# Editing a nanobody against a PIN domain-containing protein

The target is a PIN domain-containing protein from the Patescibacteria group.

Target sequence: MRIFVDSDVVVSSFLSQLGAAHFLLSITSIQIFISSLSKKGLETVIKRLGIGSDMLTTLIKNNLEVAILSESLSEIKESFKQYVLDENDAHILAGAKAAKANFLITYNVKDFKIEKIKQDLGILALTPGNFLQYLRSIE

Starting nanobody (VHH), numbered sequentially along the chain: QLQLVESGGGLVQAGGSMRLSCAASGSFTNYLDGWHRQAPGKQRELVAAIHTGNTLYDDSVKGRFTISRDNTKNTVYLQMNSLKVEDTAVYYCARISLNPVIRGEYWGQGTQVTVSS

Backbone model:
Amino acid sequence: MRIFVDSDVVVSSFLSQLGAAHFLLSITSIQIFISSLSKKGLETVIKRLGIGSDMLTTLIKNNLEVAILSESLSEIKESFKQYVLDENDAHILAGAKAAKANFLITYNVKDFKIEKIKQDLGILALTPGNFLQYLRSIE
Amino acid sequence: QLQLVESGGGLVQAGGSMRLSCAASGSFTNYLDGWHRQAPGKQRELVAAIHTGNTLYDDSVKGRFTISRDNTKNTVYLQMNSLKVEDTAVYYCARISLNPVIRGEYWGQGTQVTVSS
């Protein structure tokens, strides 16, 4: 099982050790992806939060995989803007597709055209909490 | 264009309380709100951050300060209790986009908080 996580999920995991995002990112039986673009953005956010850069490095080393986005931002927007309300979110779908993800995990599911993503790409967009409920339902 | 406007600063006695407000004029999704402070001769430091109801506090303010957000007013608050002289600083609100494509740190102009003994 392959999941792609939006940066808001990673940030939420740093803010709360008792939340769904933190628990989800600790699961070792699933492959959890971020994109190379998301990784750069997260490095900036970690610096602003004043938390140690080693928290992100450790999370990536132990629990995450990085999907490389090699297309230009304009190419990504052109290819994926139909799946999002704001074309600036298109890179999230590009990352999920590059990771060959079954799921996109985000707190902002309303920012995505969920039914079109499922129909065209075979990707299910869920919140961290709803994804954990799904995992319990198939055990 | 997003603009952030701080209010509520001023002079207060040690042990007192003060509430800072940060009103945003634009609307963004998927961002991290925070309060930072800069004391004279020091670097700007994080005081508190909030995202989706989850909060983070600097250890020096934990238990004394509370960050909160009112989504209907697009406003972030910092409730400061049991104030100490060491809390004297310019306080800035900040909004940081979690979307790396949107280059955005947005900062208010700052509000002075002075705690007298």

All structures and effects on binding described here are computed predictions, not laboratory measurements.

## Step 1: L32W, N54D and P100A

The variant combining L32W in CDR1, N54D in CDR2 and P100A in CDR3 is predicted to bind far worse than the starting design. L32 touches target L49, and the larger tryptophan also reaches V11 and L15. D54 keeps the hydrogen bond to target S12 and adds one to S16, but gives up packing against L15 and S16. A100 meets target G41 in place of the proline's partners, L37 and H91. The loss cannot be assigned to any one edit, and the starting design remains the current lead.

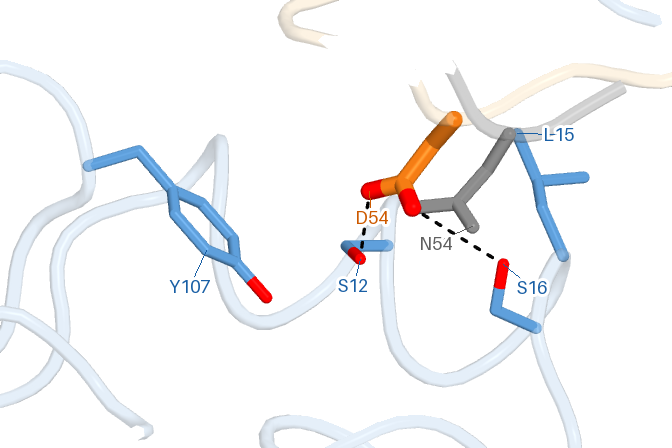
N54D with target S12, L15, S16 and Y107, showing the old side chain in gray, the new one in orange and target residues in blue. The close-ups each come from a single predicted structure, whose polar contacts are dashed; the text counts only contacts that most of the models share.

## Step 2: N30K

By the model's reckoning, the N30K variant is about as good a binder as the current lead. This CDR1 position trades a hydrogen bond to target N108 for a salt bridge with target D89. The neighboring binder residue T29 takes over the bond to N108, so the loop appears able to redistribute its polar contacts without net benefit. The edit is not kept.

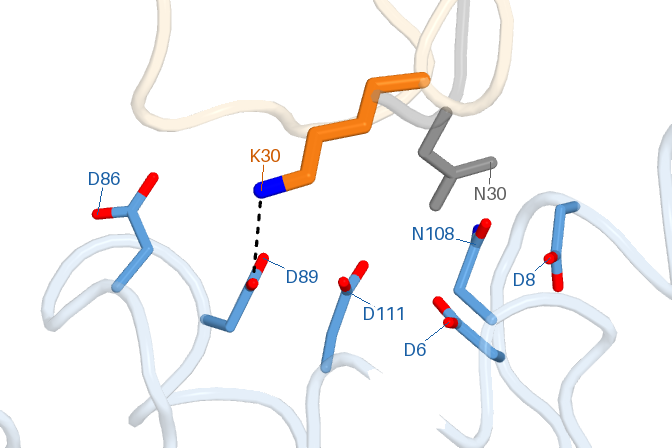
N30K with target D8, D86, D89, N108 and D111.

## Step 3: L98K

The computed change in binding for L98K, in CDR3, is negligible. The leucine rests against target D8, V11 and V45, whereas the lysine lies along D6 and S7 and forms a salt bridge with D6. Binder N99 loses its hydrogen bonds to target N88, D89 and H91 and finds the L37 backbone instead, while binder L56 and P100 gain packing. These gains and losses may cancel, and L98 stays.

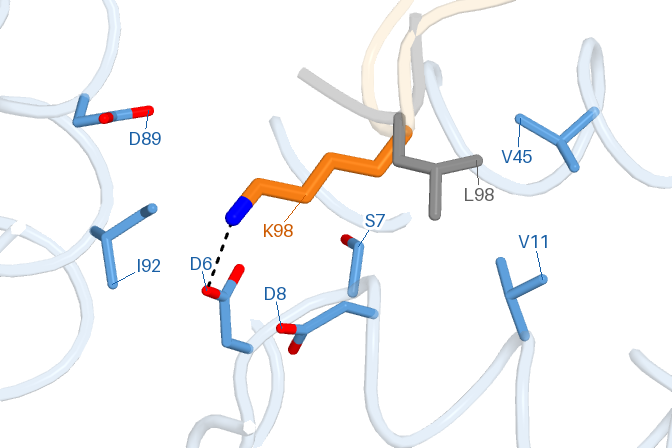
L98K with target D6, S7, D8, V11 and V45.

## Step 4: L98Q

Predicted affinity for the L98Q variant stays about the same. Glutamine retains the contacts with target D8 and V11 and exchanges V45 for S7. Binder H51 and P100 pick up target V11 and G41 respectively, while binder L56 leaves target L15. Position 98 seems to tolerate long polar side chains, perhaps because its surroundings mix polar and nonpolar groups. The current lead is unchanged.

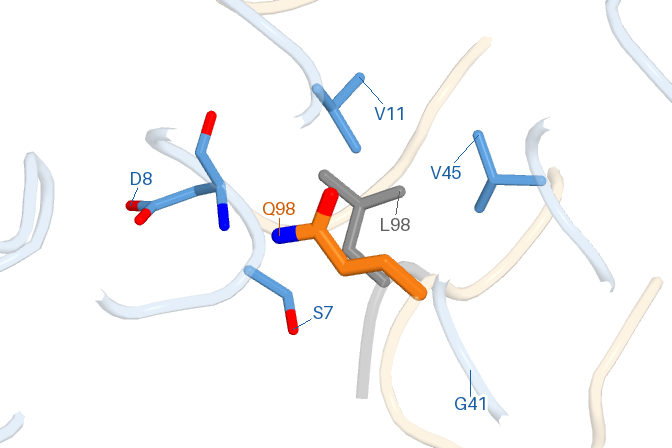
L98Q with target S7, D8, V11, G41 and V45.

## Step 5: L32K

If L32K is introduced in CDR1, the prediction is a large impairment of binding. The leucine makes a hydrophobic contact with target L49, but the lysine cannot be placed reliably, so its contacts are unknown. One plausible cause is the cost of bringing a charge against a nonpolar surface. The edit is dropped.

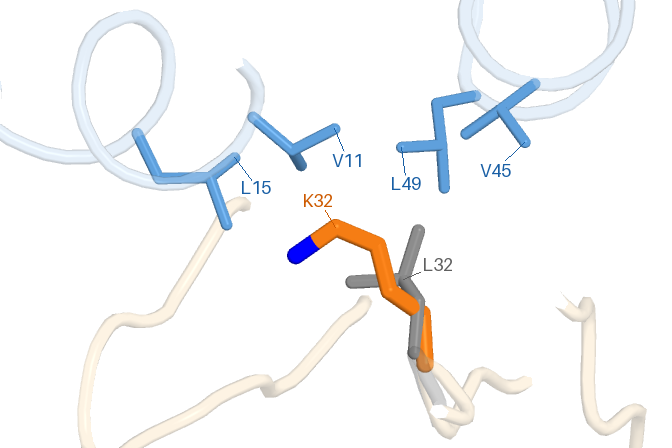
L32K with target V11, L15, V45 and L49.

## Step 6: N99K

With N99K in CDR3, the nanobody is expected to bind much less tightly. The asparagine forms hydrogen bonds with target D89, H91 and the backbone of N88. Lysine replaces them with salt bridges to D86 and D89, and binder P100 gains contact with target S38 and G41. Complementary charge apparently cannot substitute for the geometry of the short amide, and N99 is retained.

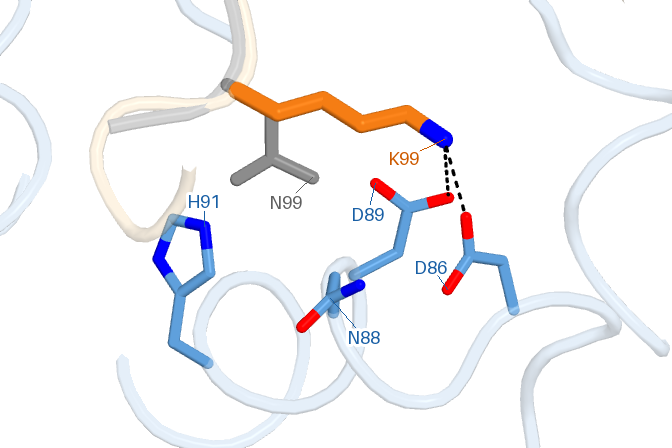
N99K with target D86, N88, D89 and H91.

## Step 7: L56Y

For the L56Y variant, modelled binding improves. The CDR2 leucine touches only target L15, whereas tyrosine spans L15 and I51. Binder L32 gains target V11 and framework residue L46 gains target I51, although binder N54 loses its hydrogen bond to target S12. The aromatic ring probably covers this hydrophobic patch more fully. The variant becomes the current lead.

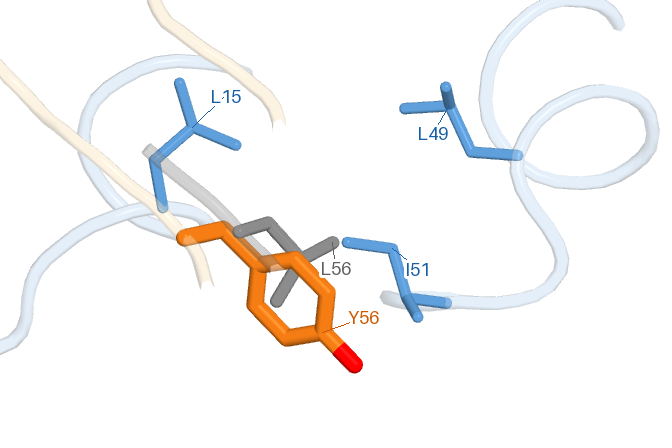
L56Y with target L15, L49 and I51.

## Step 8: I102N

The model rates the I102N variant about level with the current lead. Both side chains at this CDR3 position lie against target N88, and the only contact lost is between binder N30 and target D8. Packing against the polar N88 does not appear to require a hydrophobic residue here. The edit is not carried forward.

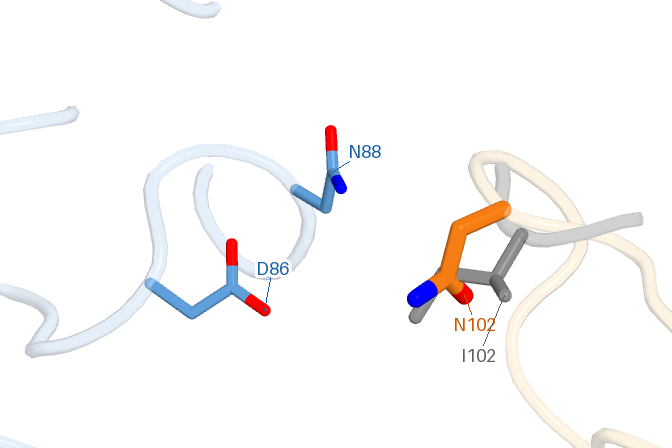
I102N with target D86 and N88.

## Step 9: N99F

For N99F, the computed change in binding is a large decrease. Phenylalanine sits against target N88 and D89, but its ring cannot reproduce the asparagine's hydrogen bonds. Binder N30, L46 and I96 also lose contact with target D8, I51 and R48 respectively. Together with N99K, this suggests that the site depends on a specific hydrogen-bonding pattern that neither bulk nor charge supplies. N99 stays.

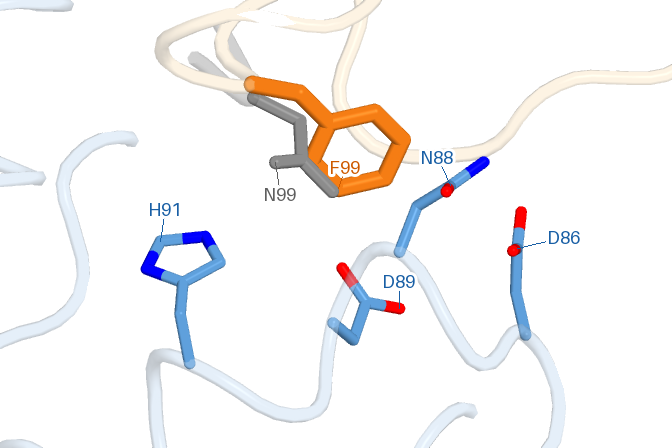
N99F with target D86, N88, D89 and H91.

## Step 10: L32S, I96V and E105V

Predicted affinity falls sharply when L32S is combined with the CDR3 edits I96V and E105V. In the current lead, L32 contacts target V11, L15 and L49, while serine only grazes L49. V96 shifts from target R48 to L49, and V105 still touches R48 but cannot form the glutamate's salt bridge. Binder L46 parts from target L49 and I51, and binder Y56 from I51. Lost hydrophobic packing and the lost charge pair may both contribute, but their effects are not separated. None of the edits is kept.

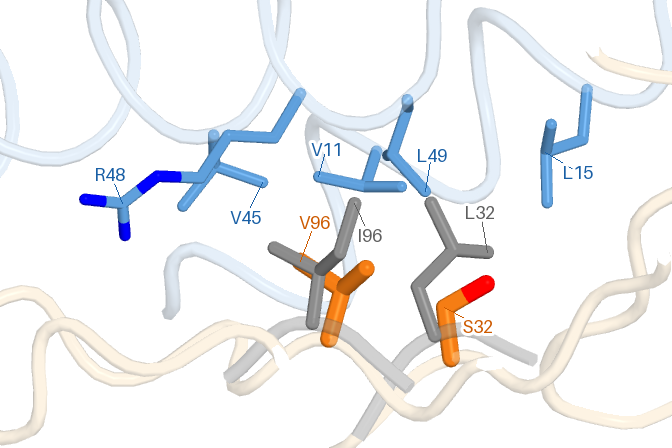
L32S and I96V with target V11, L15, V45, R48 and L49.

## Step 11: N54D

Introducing N54D alone gives a predicted improvement in binding. The asparagine lies against target S12, L15 and S16, and the aspartate keeps only L15 and S16, so the contacts do not explain the gain. The result points to L32W, P100A or their combination as the problem in step 1, although that variant also lacks Y56. N54D joins L56Y in the current lead.

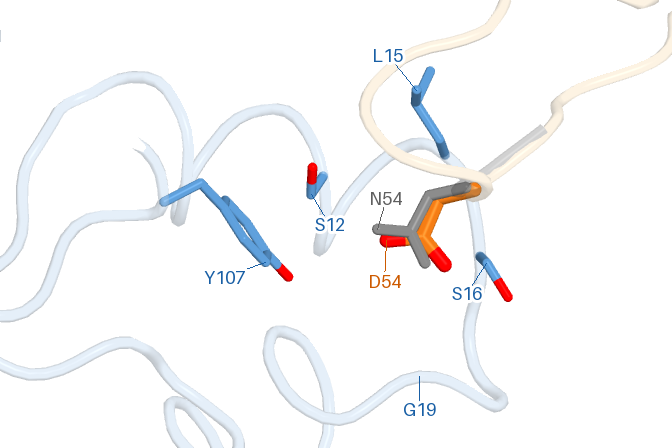
N54D with target S12, L15, S16, G19 and Y107.

## Step 12: L32V, H51T and T55A

With L32V and the CDR2 edits H51T and T55A, the nanobody is expected to bind more tightly. V32 gives up target L15 but preserves the hydrophobic contacts with V11 and L49. Binder H51 rests against target D8, whereas the smaller threonine forms a hydrogen bond with S12 and touches L15, a pairing that suits its hydroxyl and methyl groups. Position 55 only brushes target L15 and S16 before and after. Elsewhere, binder I96 gains target L49 and binder N30 loses packing against target N108. This step alone cannot apportion the gain, and all three edits enter the current lead.

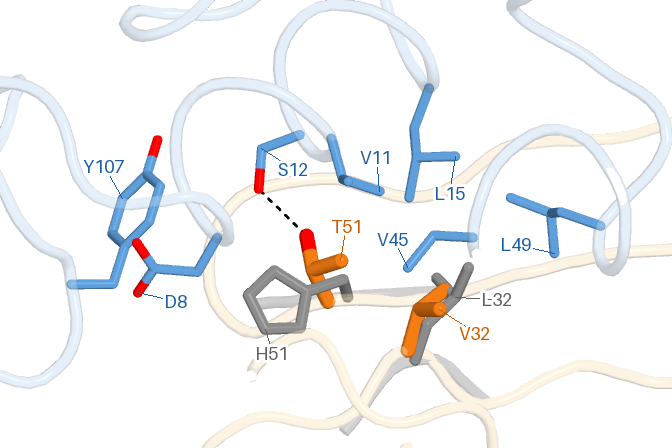
L32V and H51T with target D8, V11, S12, L15 and L49.

## Step 13: Y56K

For the Y56K variant, modelled binding is far worse. Lysine still reaches target L15 but loses the tyrosine's contact with target I51. Binder L46 comes away from target L49 and I51, and binder N30 loses its hydrogen bond to target N108. As with L32K, a charged side chain seems poorly suited to this hydrophobic patch. Y56 is retained.

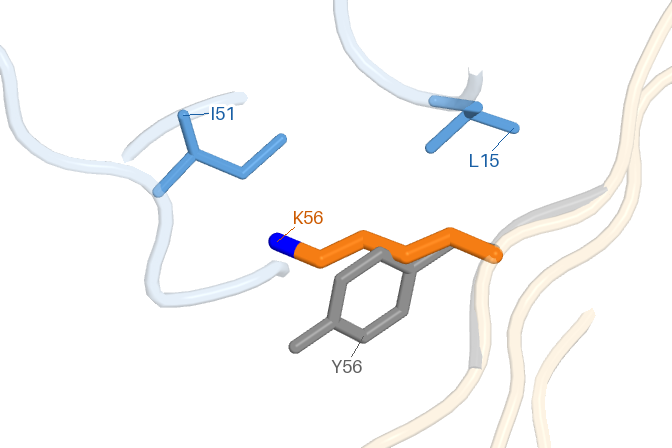
Y56K with target L15 and I51.

## Step 14: I50F

By the model's reckoning, the I50F variant is a weaker binder than the current lead. Either side chain at this CDR2 position makes only marginal contact with target L15, which leaves the loss unexplained. The larger ring might disturb the nanobody's own packing. The edit is dropped.

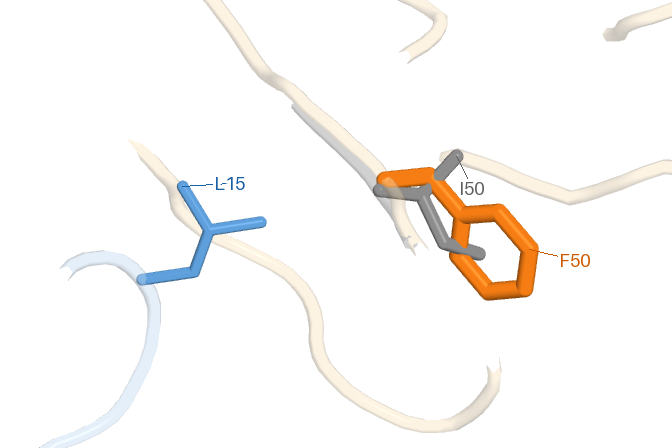
I50F with target L15.

## Step 15: T29N

The computed effect of T29N on binding is essentially nil. The CDR1 threonine scarcely reaches target N108 and D111, while asparagine forms a hydrogen bond with D111. A bond at the edge of an interface may add little because it replaces similar bonds to water. T29 stays.

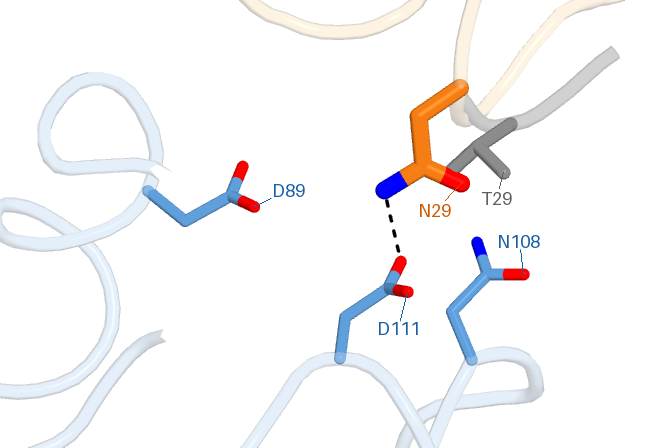
T29N with target D89, N108 and D111.

## Step 16: I96L

Predicted affinity for the I96L variant holds roughly steady. Isoleucine contacts target V45, R48 and L49, and leucine keeps R48 and L49. A hydrophobic side chain of the same size seems sufficient despite its different branching. The current lead keeps I96.

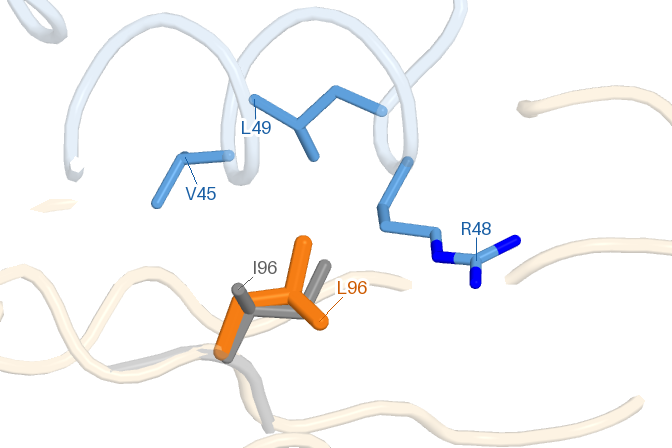
I96L with target V45, R48 and L49.

## Step 17: T51H

If T51H restores the original histidine, binding is predicted to weaken. The hydrogen bond to target S12 and the packing against L15 give way to a contact with D8, and binder L46 loses target I51. This reversal isolates one edit from step 12 and indicates that threonine contributes to that gain, leaving the separate effects of L32V and T55A unresolved. T51 is retained.

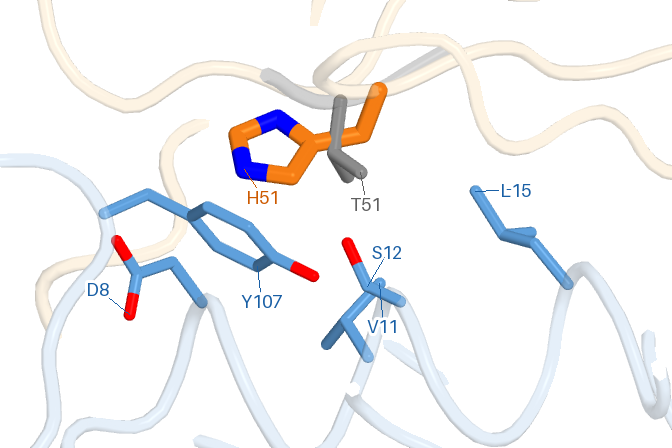
T51H with target D8, V11, S12, L15 and Y107.

## The final design: L32V, H51T, N54D, T55A and L56Y

The best design overall is the one from step 12, which is predicted to bind far better than the starting nanobody. Its interface is modelled with confidence, and its edits all lie in CDR1 and CDR2.

Final sequence: QLQLVESGGGLVQAGGSMRLSCAASGSFTNYVDGWHRQAPGKQRELVAAITTGDAYYDDSVKGRFTISRDNTKNTVYLQMNSLKVEDTAVYYCARISLNPVIRGEYWGQGTQVTVSS

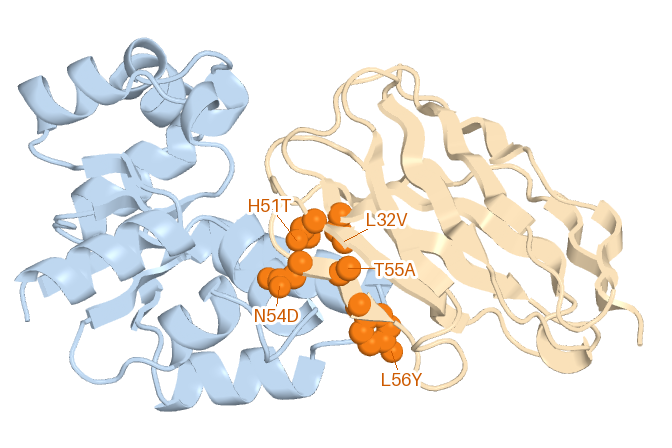
The whole final complex, with the target in pale blue, the binder in pale orange and the side chains that differ from the start as orange spheres.

## What this target wants from a binder

The predictions favor nonpolar cover over the patch formed by target V11, L15, L49 and I51. Binder Y56 supplies an aromatic ring, supported by framework L46 and an aliphatic residue such as valine or leucine at position 32. Beside this patch, threonine is preferred to histidine at binder position 51, where it can bond to target S12, and aspartate is preferred to asparagine at position 54.

In CDR3, the predictions favor N99 for its hydrogen bonds to target D89, H91 and the N88 backbone. The best design also keeps P100 and V101 against target H91, isoleucine at 96 against target R48 and L49, and E105 paired with target R48, although the individual value of P100, V101 and E105 is untested. Lysine or glutamine at binder position 98, leucine at 96 and asparagine at 102 are tolerated without predicted gain, as are the new polar contacts at 29 and 30.

The predictions argue against lysine at binder positions 32 and 56, lysine or phenylalanine at 99, and phenylalanine at 50. Tryptophan and serine at 32 are also suspect, though each is tried only in combination. Added salt bridges bring no predicted improvement here, and the favored designs extend hydrophobic packing while preserving the hydrogen bonds of binder N99.